Binder variants against a putative nickel-responsive regulator

The target is a putative nickel-responsive regulator from the Asgard group.

Target sequence: MVLKRFGVSIPEDLLKDFDRQVEERGYVGRSEALRDAMRLYISQYDWESGKKQVTASLNIVYSHKPKVMADLIKVQHSSEAHVISTVHVHISKTHCLEVITLRGSKEAILKLANTISGITGIEYSRLFTFSLPDDNNVHTHSH

Starting minibinder: DAVEEVIDLLYLAFGEENSRVSPIRREGNIFIFYHEDLRTGLILLVIIIDYGDDEDIFRFPIARRRQ

In silico complex, binder last:
Amino acid sequence: MVLKRFGVSIPEDLLKDFDRQVEERGYVGRSEALRDAMRLYISQYDWESGKKQVTASLNIVYSHKPKVMADLIKVQHSSEAHVISTVHVHISKTHCLEVITLRGSKEAILKLANTISGITGIEYSRLFTFSLPDDNNVHTHSH
Amino acid sequence: DAVEEVIDLLYLAFGEENSRVSPIRREGNIFIFYHEDLRTGLILLVIIIDYGDDEDIFRFPIARRRQ
Repeated sequence: MVLKRFGVSIPEDLLKDFDRQVEERGYVGRSEALRDAMRLYISQYDWESGKKQVTASLNIVYSHKPKVMADLIKVQHSSEAHVISTVHVHISKTHCLEVITLRGSKEAILKLANTISGITGIEYSRLFTFSLPDDNNVHTHSH
Repeated sequence: DAVEEVIDLLYLAFGEENSRVSPIRREGNIFIFYHEDLRTGLILLVIIIDYGDDEDIFRFPIARRRQ
């Protein structure tokens, strides 16, 4: 077994908060906690039931331009994922926040999210998925 | 105004000749209409809440007609 070392630059306040969690959760040190965080991050994109219907929100920030908005409407219209609703709000004179609620398979949701993030003018895109209340991250979640 | 801007966006996205926009219903600062994409049969319920300097826009797909 070969361990690798690497360095990172971390804002002081973030590191302070992380160290607090390391202690509260009983980790021996930062390395053990970071490995668990990495496993959790990796596993959240590998949904074990890949064909299962999930509910998601796709949260995007983009330039307030008619072409960007029209492209977003068009892509949502042709999506295999079920678009439940879309909310558009202004967060500044130049930028909009749009929240798209979705239902569908992992594949359909990820395809839509990836297509949207590729539209010129999309500056931020974050997908959140929601499972049934009894769905747990059993492979990487440590208590 | 906010309603005209949203209708123009729908025309840009779908094409004006492919769009049917219902009469606009107004309840105070809330505007409600349907947009049908005549090519696919997709019907969007559009709700606009106009605050003057800002607006919220909601879109709900309600039906898709078969072609």

All structures and binding effects described here come from computation, not measurement.

1. Introduced into the starting design, which is the first parent, R59I produces a large predicted loss in binding. In the parent, R59 on binder strand 5 lies against target I73 and T86, pairs its backbone with T86 and forms a salt bridge with target E98. Isoleucine has neither the reach nor the charge for that bridge. This is a likely cause, although the variant cannot be placed reliably enough to read its contacts.

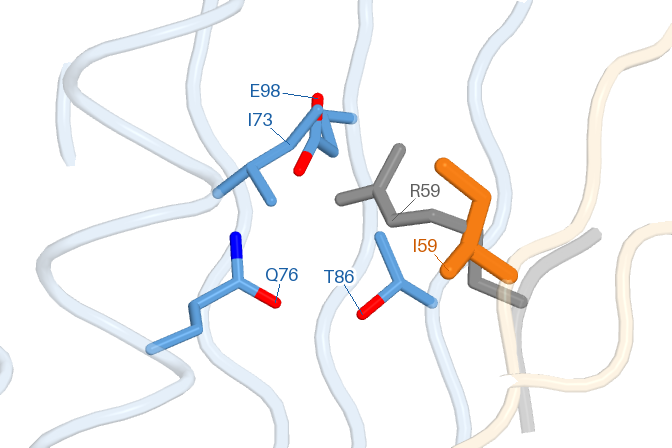
R59I laid onto the parent's pose near target I73, Q76, T86 and E98, with the old side chain gray, the new one orange and target residues blue. Each close-up shows one of several predicted models, with close polar atoms joined by dashes; the text counts only contacts that most of the models share.

2. For L10F with L12F, the predicted binding call is weaker than the parent. Both leucines belong to binder helix 1, where L10 meets target I73 and L12 meets target P66 and A70. Rigid aromatic rings may fit poorly between the helices, but the variant's pose is uncertain and neither replacement can be blamed alone.

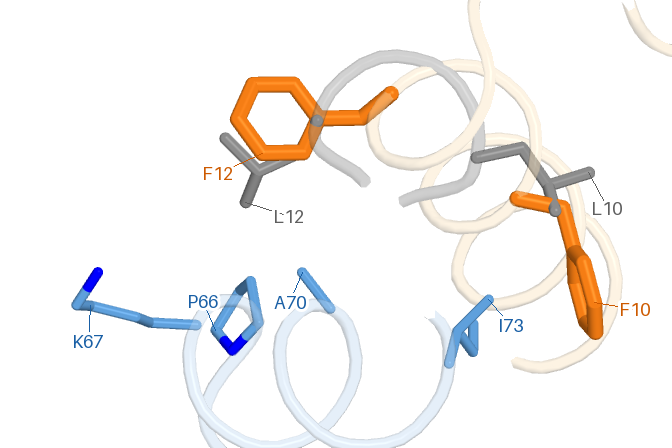
L10F and L12F with target P66, K67, A70 and I73.

3. Computed for L9W with A13Y: much weaker binding. On the parent's helix 1, L9 rests against target P66 and M69, and A13 against target A70 and I73. Both replacements add considerable bulk, which could hold the helices apart. No dependable pose emerges to show whether either ring does so.

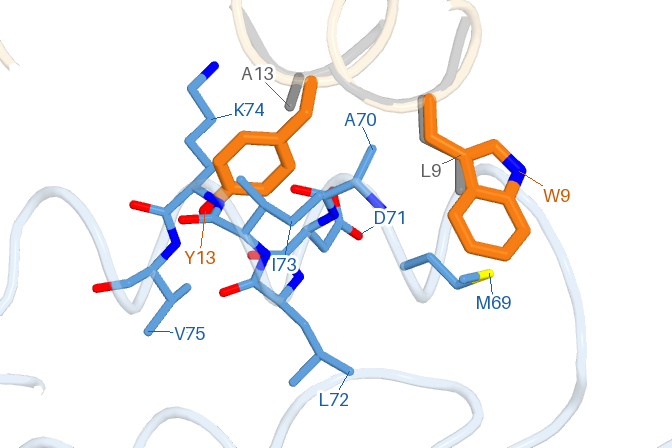
L9W and A13Y laid onto the parent's pose beside target residues M69 through V75.

4. Placed in the parent, E55D produces a predicted loss in binding. E55, on binder strand 5, hydrogen-bonds to target H90. Aspartate keeps the charge but is a methylene shorter, so it may struggle to reach the histidine, though the new contacts are unresolved.

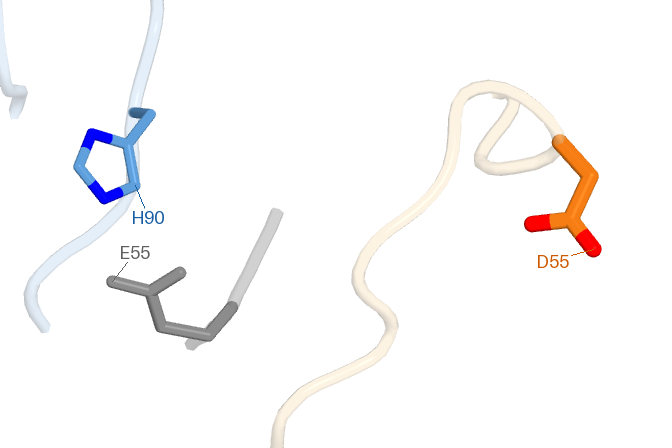
E55D overlaid on the parent's pose next to target H90.

5. The call for P61L is a large drop in predicted binding relative to the parent. P61 on binder strand 5 sits against target V83. Proline is compact and restrains the backbone, whereas leucine is larger and allows more motion. Either difference could matter, and the model gives no trustworthy placement to distinguish them.

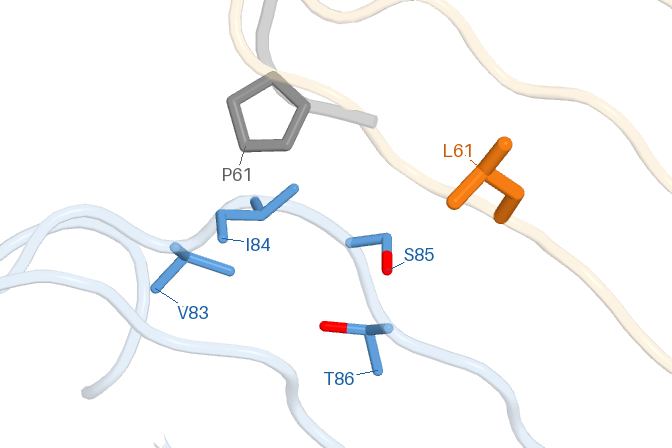
P61L overlaid on the parent's pose with target V83, I84, S85 and T86.

6. Computed binding for L12S with R59Q is weaker. Serine removes most of the nonpolar surface that binder L12 offers to target P66 and A70, while neutral glutamine cannot reproduce the salt bridge from binder R59 to target E98. Both are plausible costs, but they come together and the bound arrangement is uncertain.

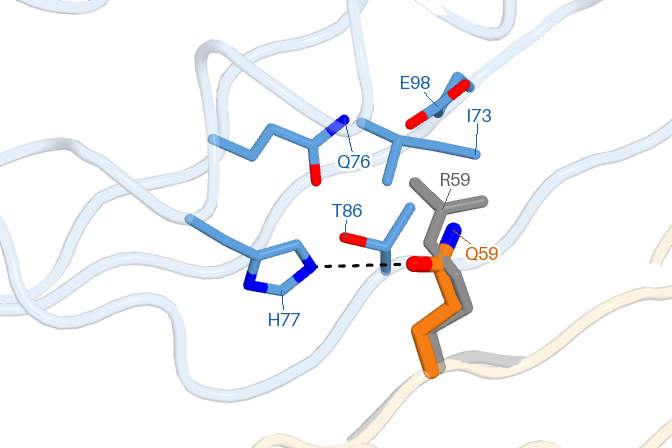
R59Q with target I73, Q76, H77, T86 and E98.

7. Introducing R59N into the parent lowers predicted binding. Asparagine is polar, but it lacks both the charge that pairs with target E98 and the long stem that can lie along target I73 and T86. Polarity alone therefore seems insufficient here, an inference drawn without a reliable pose for the variant.

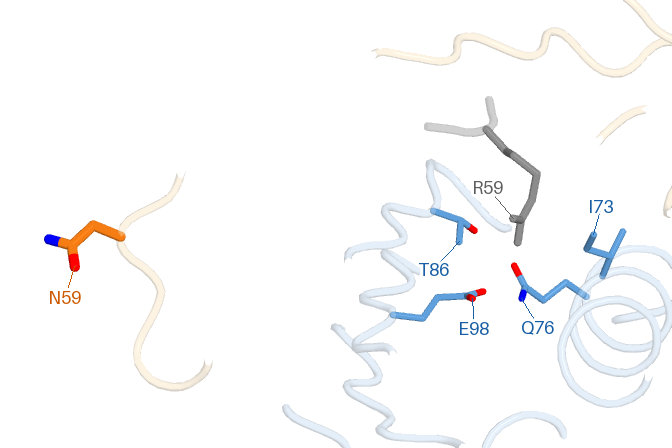
R59N laid onto the parent's pose among target I73, Q76, T86 and E98.

8. For A13R with D56N, the modelled binding call is far weaker than the parent. Arginine puts a long, charged side chain where binder A13 nestles against target A70 and I73, and asparagine removes the charge from binder D56 beside target V89. Crowding at the helix would fit variant 3 as well, but neither variant isolates position 13 or yields a clear pose.

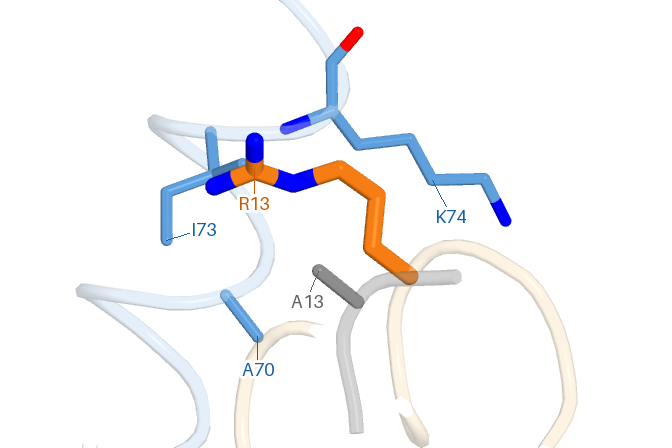
A13R laid onto the parent's pose near target A70, I73 and K74.

9. Computed for E55Y with I57R: weaker binding. On the parent's strand 5, E55 hydrogen-bonds to target H90, while I57 meets target H88 through both backbone pairing and packing. The replacements remove an acid and put a positive charge at a nonpolar position. With the variant's placement in doubt, the contacts cannot say which matters.

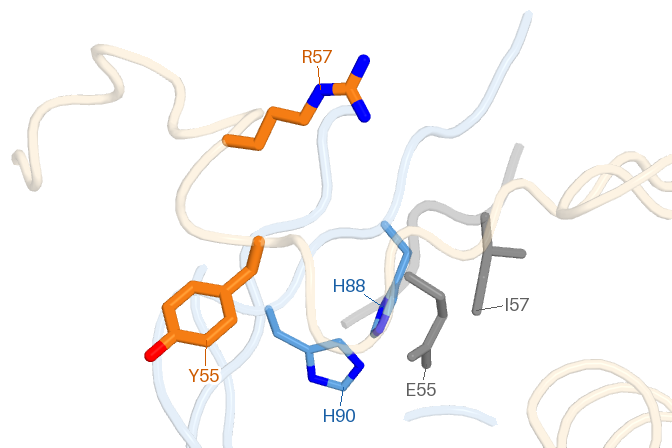
E55Y and I57R overlaid on the parent's pose with target H88 and H90.

10. Introduced together, L9V and E55Y produce a predicted gain in binding, and this variant becomes the parent. Binder V9 keeps leucine's contacts with target P66 and M69 and adds A70. Binder Y55 lies against target H90 and hydrogen-bonds to it through the backbone, where glutamate offered only hydrogen bonding. Better packing at either site could explain the gain. Since E55Y also appears in variant 9, the accompanying replacement evidently matters.

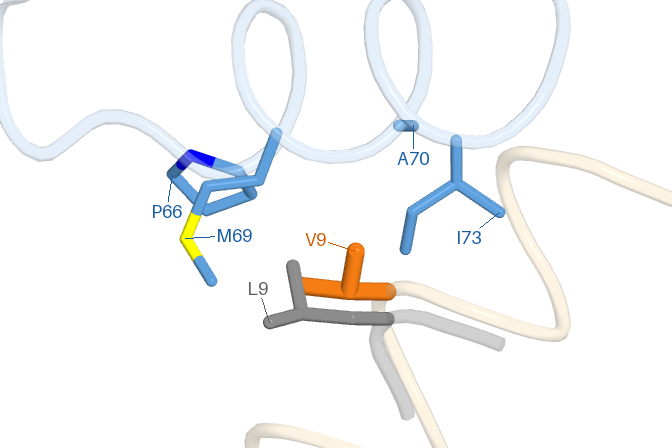
L9V with target P66, M69, A70 and I73.

11. The predicted call for L42R with R59I is weakened binding relative to the new parent. On binder strand 4, R42 retains leucine's contact with target H77 and adds a hydrogen bond to its backbone. Binder I59 still pairs with the backbone of target T86 but loses the I73 contact and the E98 salt bridge. Those losses are the likelier cause, given variant 1, while the separate effect of L42R is unknown.

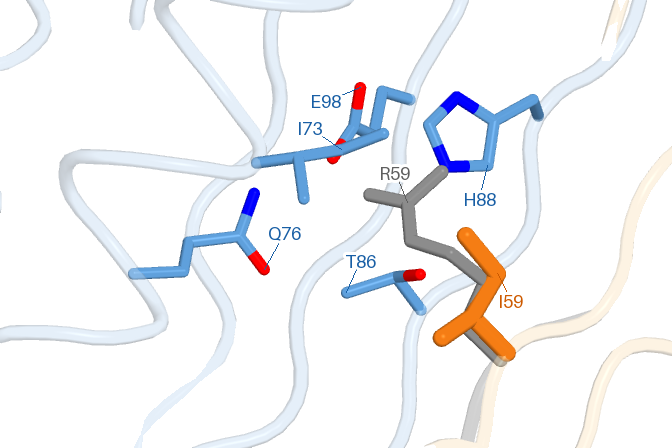
R59I with target I73, Q76, T86, H88 and E98.

12. Computed for I57M: tighter binding, so the replacement is carried forward. Like isoleucine, binder M57 pairs with the backbone of target H88 and rests against that residue. The new contact appears farther along strand 5, where binder R59 gains a hydrogen bond to target Q76. Flexible, unbranched methionine may let the strand and its neighbouring side chains settle more favorably.

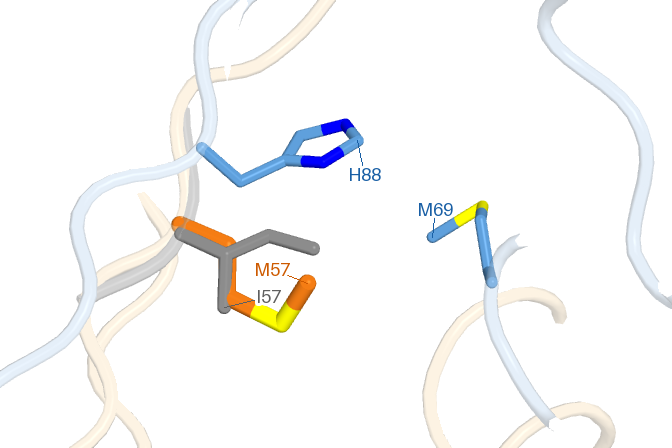
I57M beside target M69 and H88.

13. Put into this parent, R59Y produces a large predicted loss in binding. Binder Y59 looks well connected: it keeps the packing with target I73 and T86 and the backbone pairing with T86, lies against Q76, and hydrogen-bonds to Q76 and E98. However, a neutral hydrogen bond now stands in for the salt bridge to E98. The result suggests that plentiful contacts cannot substitute for arginine's charge and flexible shape.

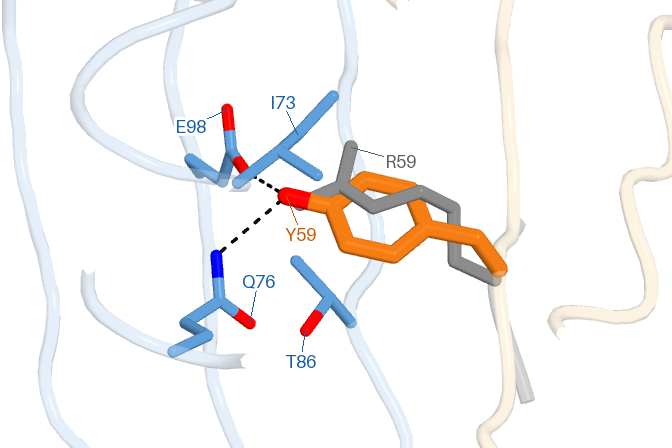
R59Y with target I73, Q76, T86 and E98.

14. For D56T, predicted binding is improved over the parent, and the variant takes its place. Binder T56 contacts target V89, as aspartate did. Next door, binder Y55 gains packing with target H88 and gives up its backbone hydrogen bond to H90. Threonine favors strand geometry and offers a methyl group in place of a charge, which probably suits a position beside valine.

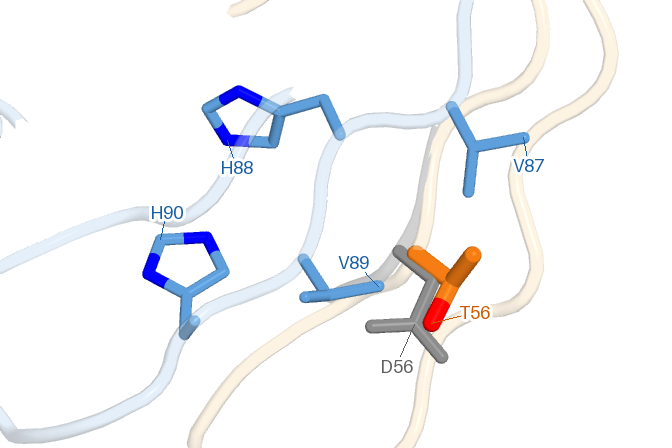
D56T alongside target V87, H88, V89 and H90.

15. Binding computed for F58Q with R59T is weaker. On binder strand 5, Q58 still meets target V87, though with a polar side chain in place of a ring. Binder T59 keeps the backbone pairing with target T86 and adds a hydrogen bond there, but loses arginine's packing and its links to target Q76 and E98. Binder Y55 also leaves target H88. The cost cannot be divided between the replacements.

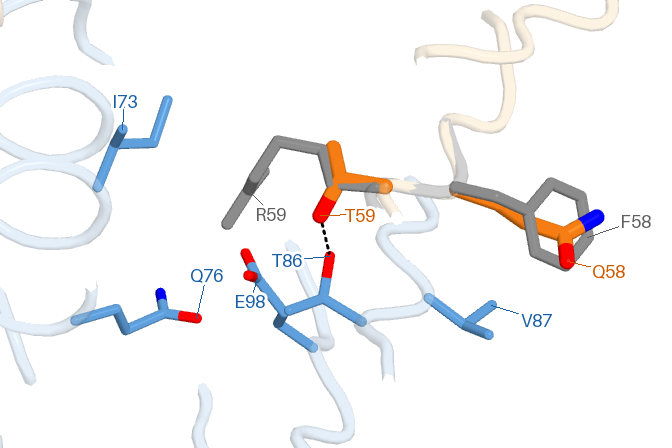
F58Q and R59T with target I73, Q76, T86, V87 and E98.

16. Introduced into the parent, P61V produces a large loss in modelled binding. Where proline sat against target V83, valine only grazes V83 and I84. The effects spread along the strand: binder T56 loses target V89, and binder R59 trades its hydrogen bond to target Q76 for one to T86. Together with P61L, this suggests that proline holds the strand in a shape that fits the target.

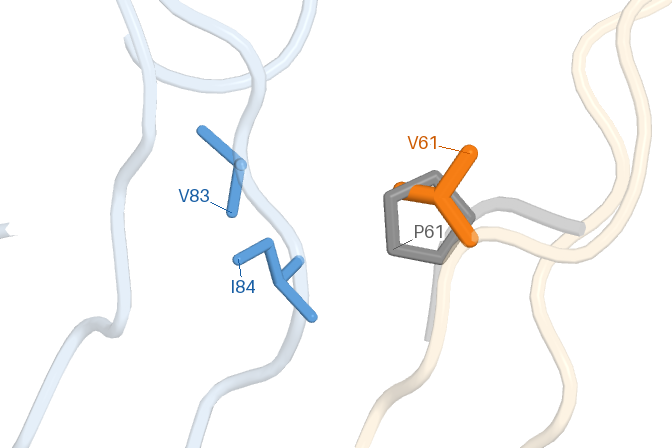
P61V beside target V83 and I84.

17. The binding call for Y55M is a predicted weakening relative to the parent. Binder M55 contacts target H90 but not H88, whereas tyrosine spans both. Binder D54, in the adjoining loop, also loses contact with H90, and an added hydrogen bond from binder R59 to target T86 apparently does not compensate. A broad aromatic ring seems to cover these histidines better than a slender chain.

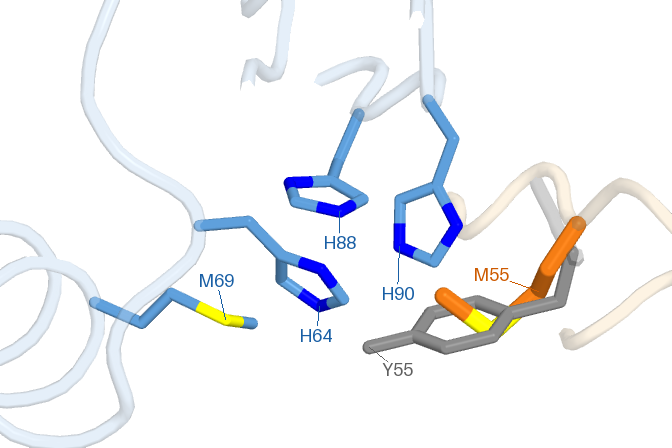
Y55M with target H64, M69, H88 and H90.

18. Computed for M57E: weaker binding. Binder E57 preserves the backbone pairing with target H88 but loses methionine's packing against it. Elsewhere, binder L10, Y55 and R59 lose their contacts with target I73, H88 and Q76, respectively. A carboxylate is costly to remove from water and may unsettle a site that accommodates nonpolar side chains.

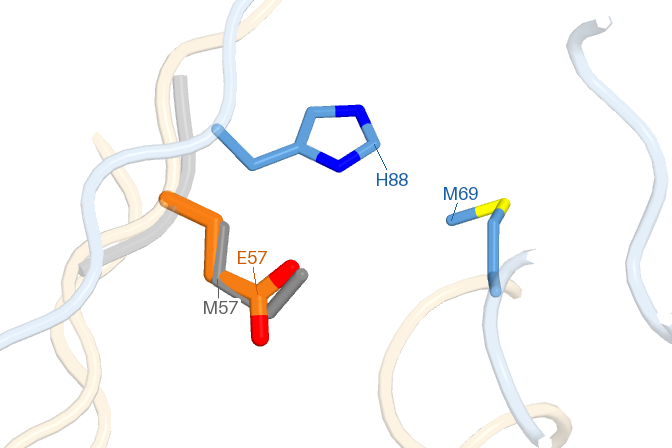
M57E beside target M69 and H88.

The best design overall is variant 14, which carries L9V, E55Y, D56T and I57M and is predicted to bind far better than the start.

Final sequence: DAVEEVIDVLYLAFGEENSRVSPIRREGNIFIFYHEDLRTGLILLVIIIDYGDDYTMFRFPIARRRQ

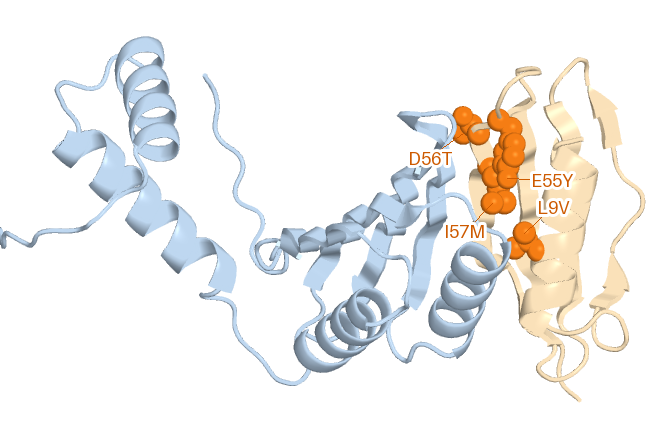
The whole final complex, with the target pale blue, the binder pale orange and the side chains that differ from the start shown as orange spheres.

Against this target, the predictions favor a binder strand that runs along target V83 to H90 and pairs its backbone with T86 and H88. Backbone pairing survives in several variants with weaker predicted binding, so the side chains matter too. The clearest preferences are arginine at binder position 59, reaching target I73, Q76 and E98, and proline at 61, against target V83. The same strand does best with aromatic tyrosine at 55 over target H88 and H90, uncharged threonine at 56 beside target V89, and flexible, nonpolar methionine at 57 against target H88. Binder F58 and F60 meet target V87 and S85, though neither is varied alone.

On the target's helix, the predictions favor small to medium nonpolar side chains: binder V9, L10, L12 and A13 cover target P66, M69, A70 and I73. That advice rests on paired replacements and is less certain for any single position. Binder F14, D37, T40 and L42 gather around target H77, and binder E5 hydrogen-bonds to target H64, but their individual contributions are untested.

The predictions argue against giving up the binder's R59 or P61, placing an acid at 57, or trading the ring at 55 for methionine. More tentatively, they also disfavor adding bulky or charged side chains at positions 9, 10, 12 and 13 of helix 1.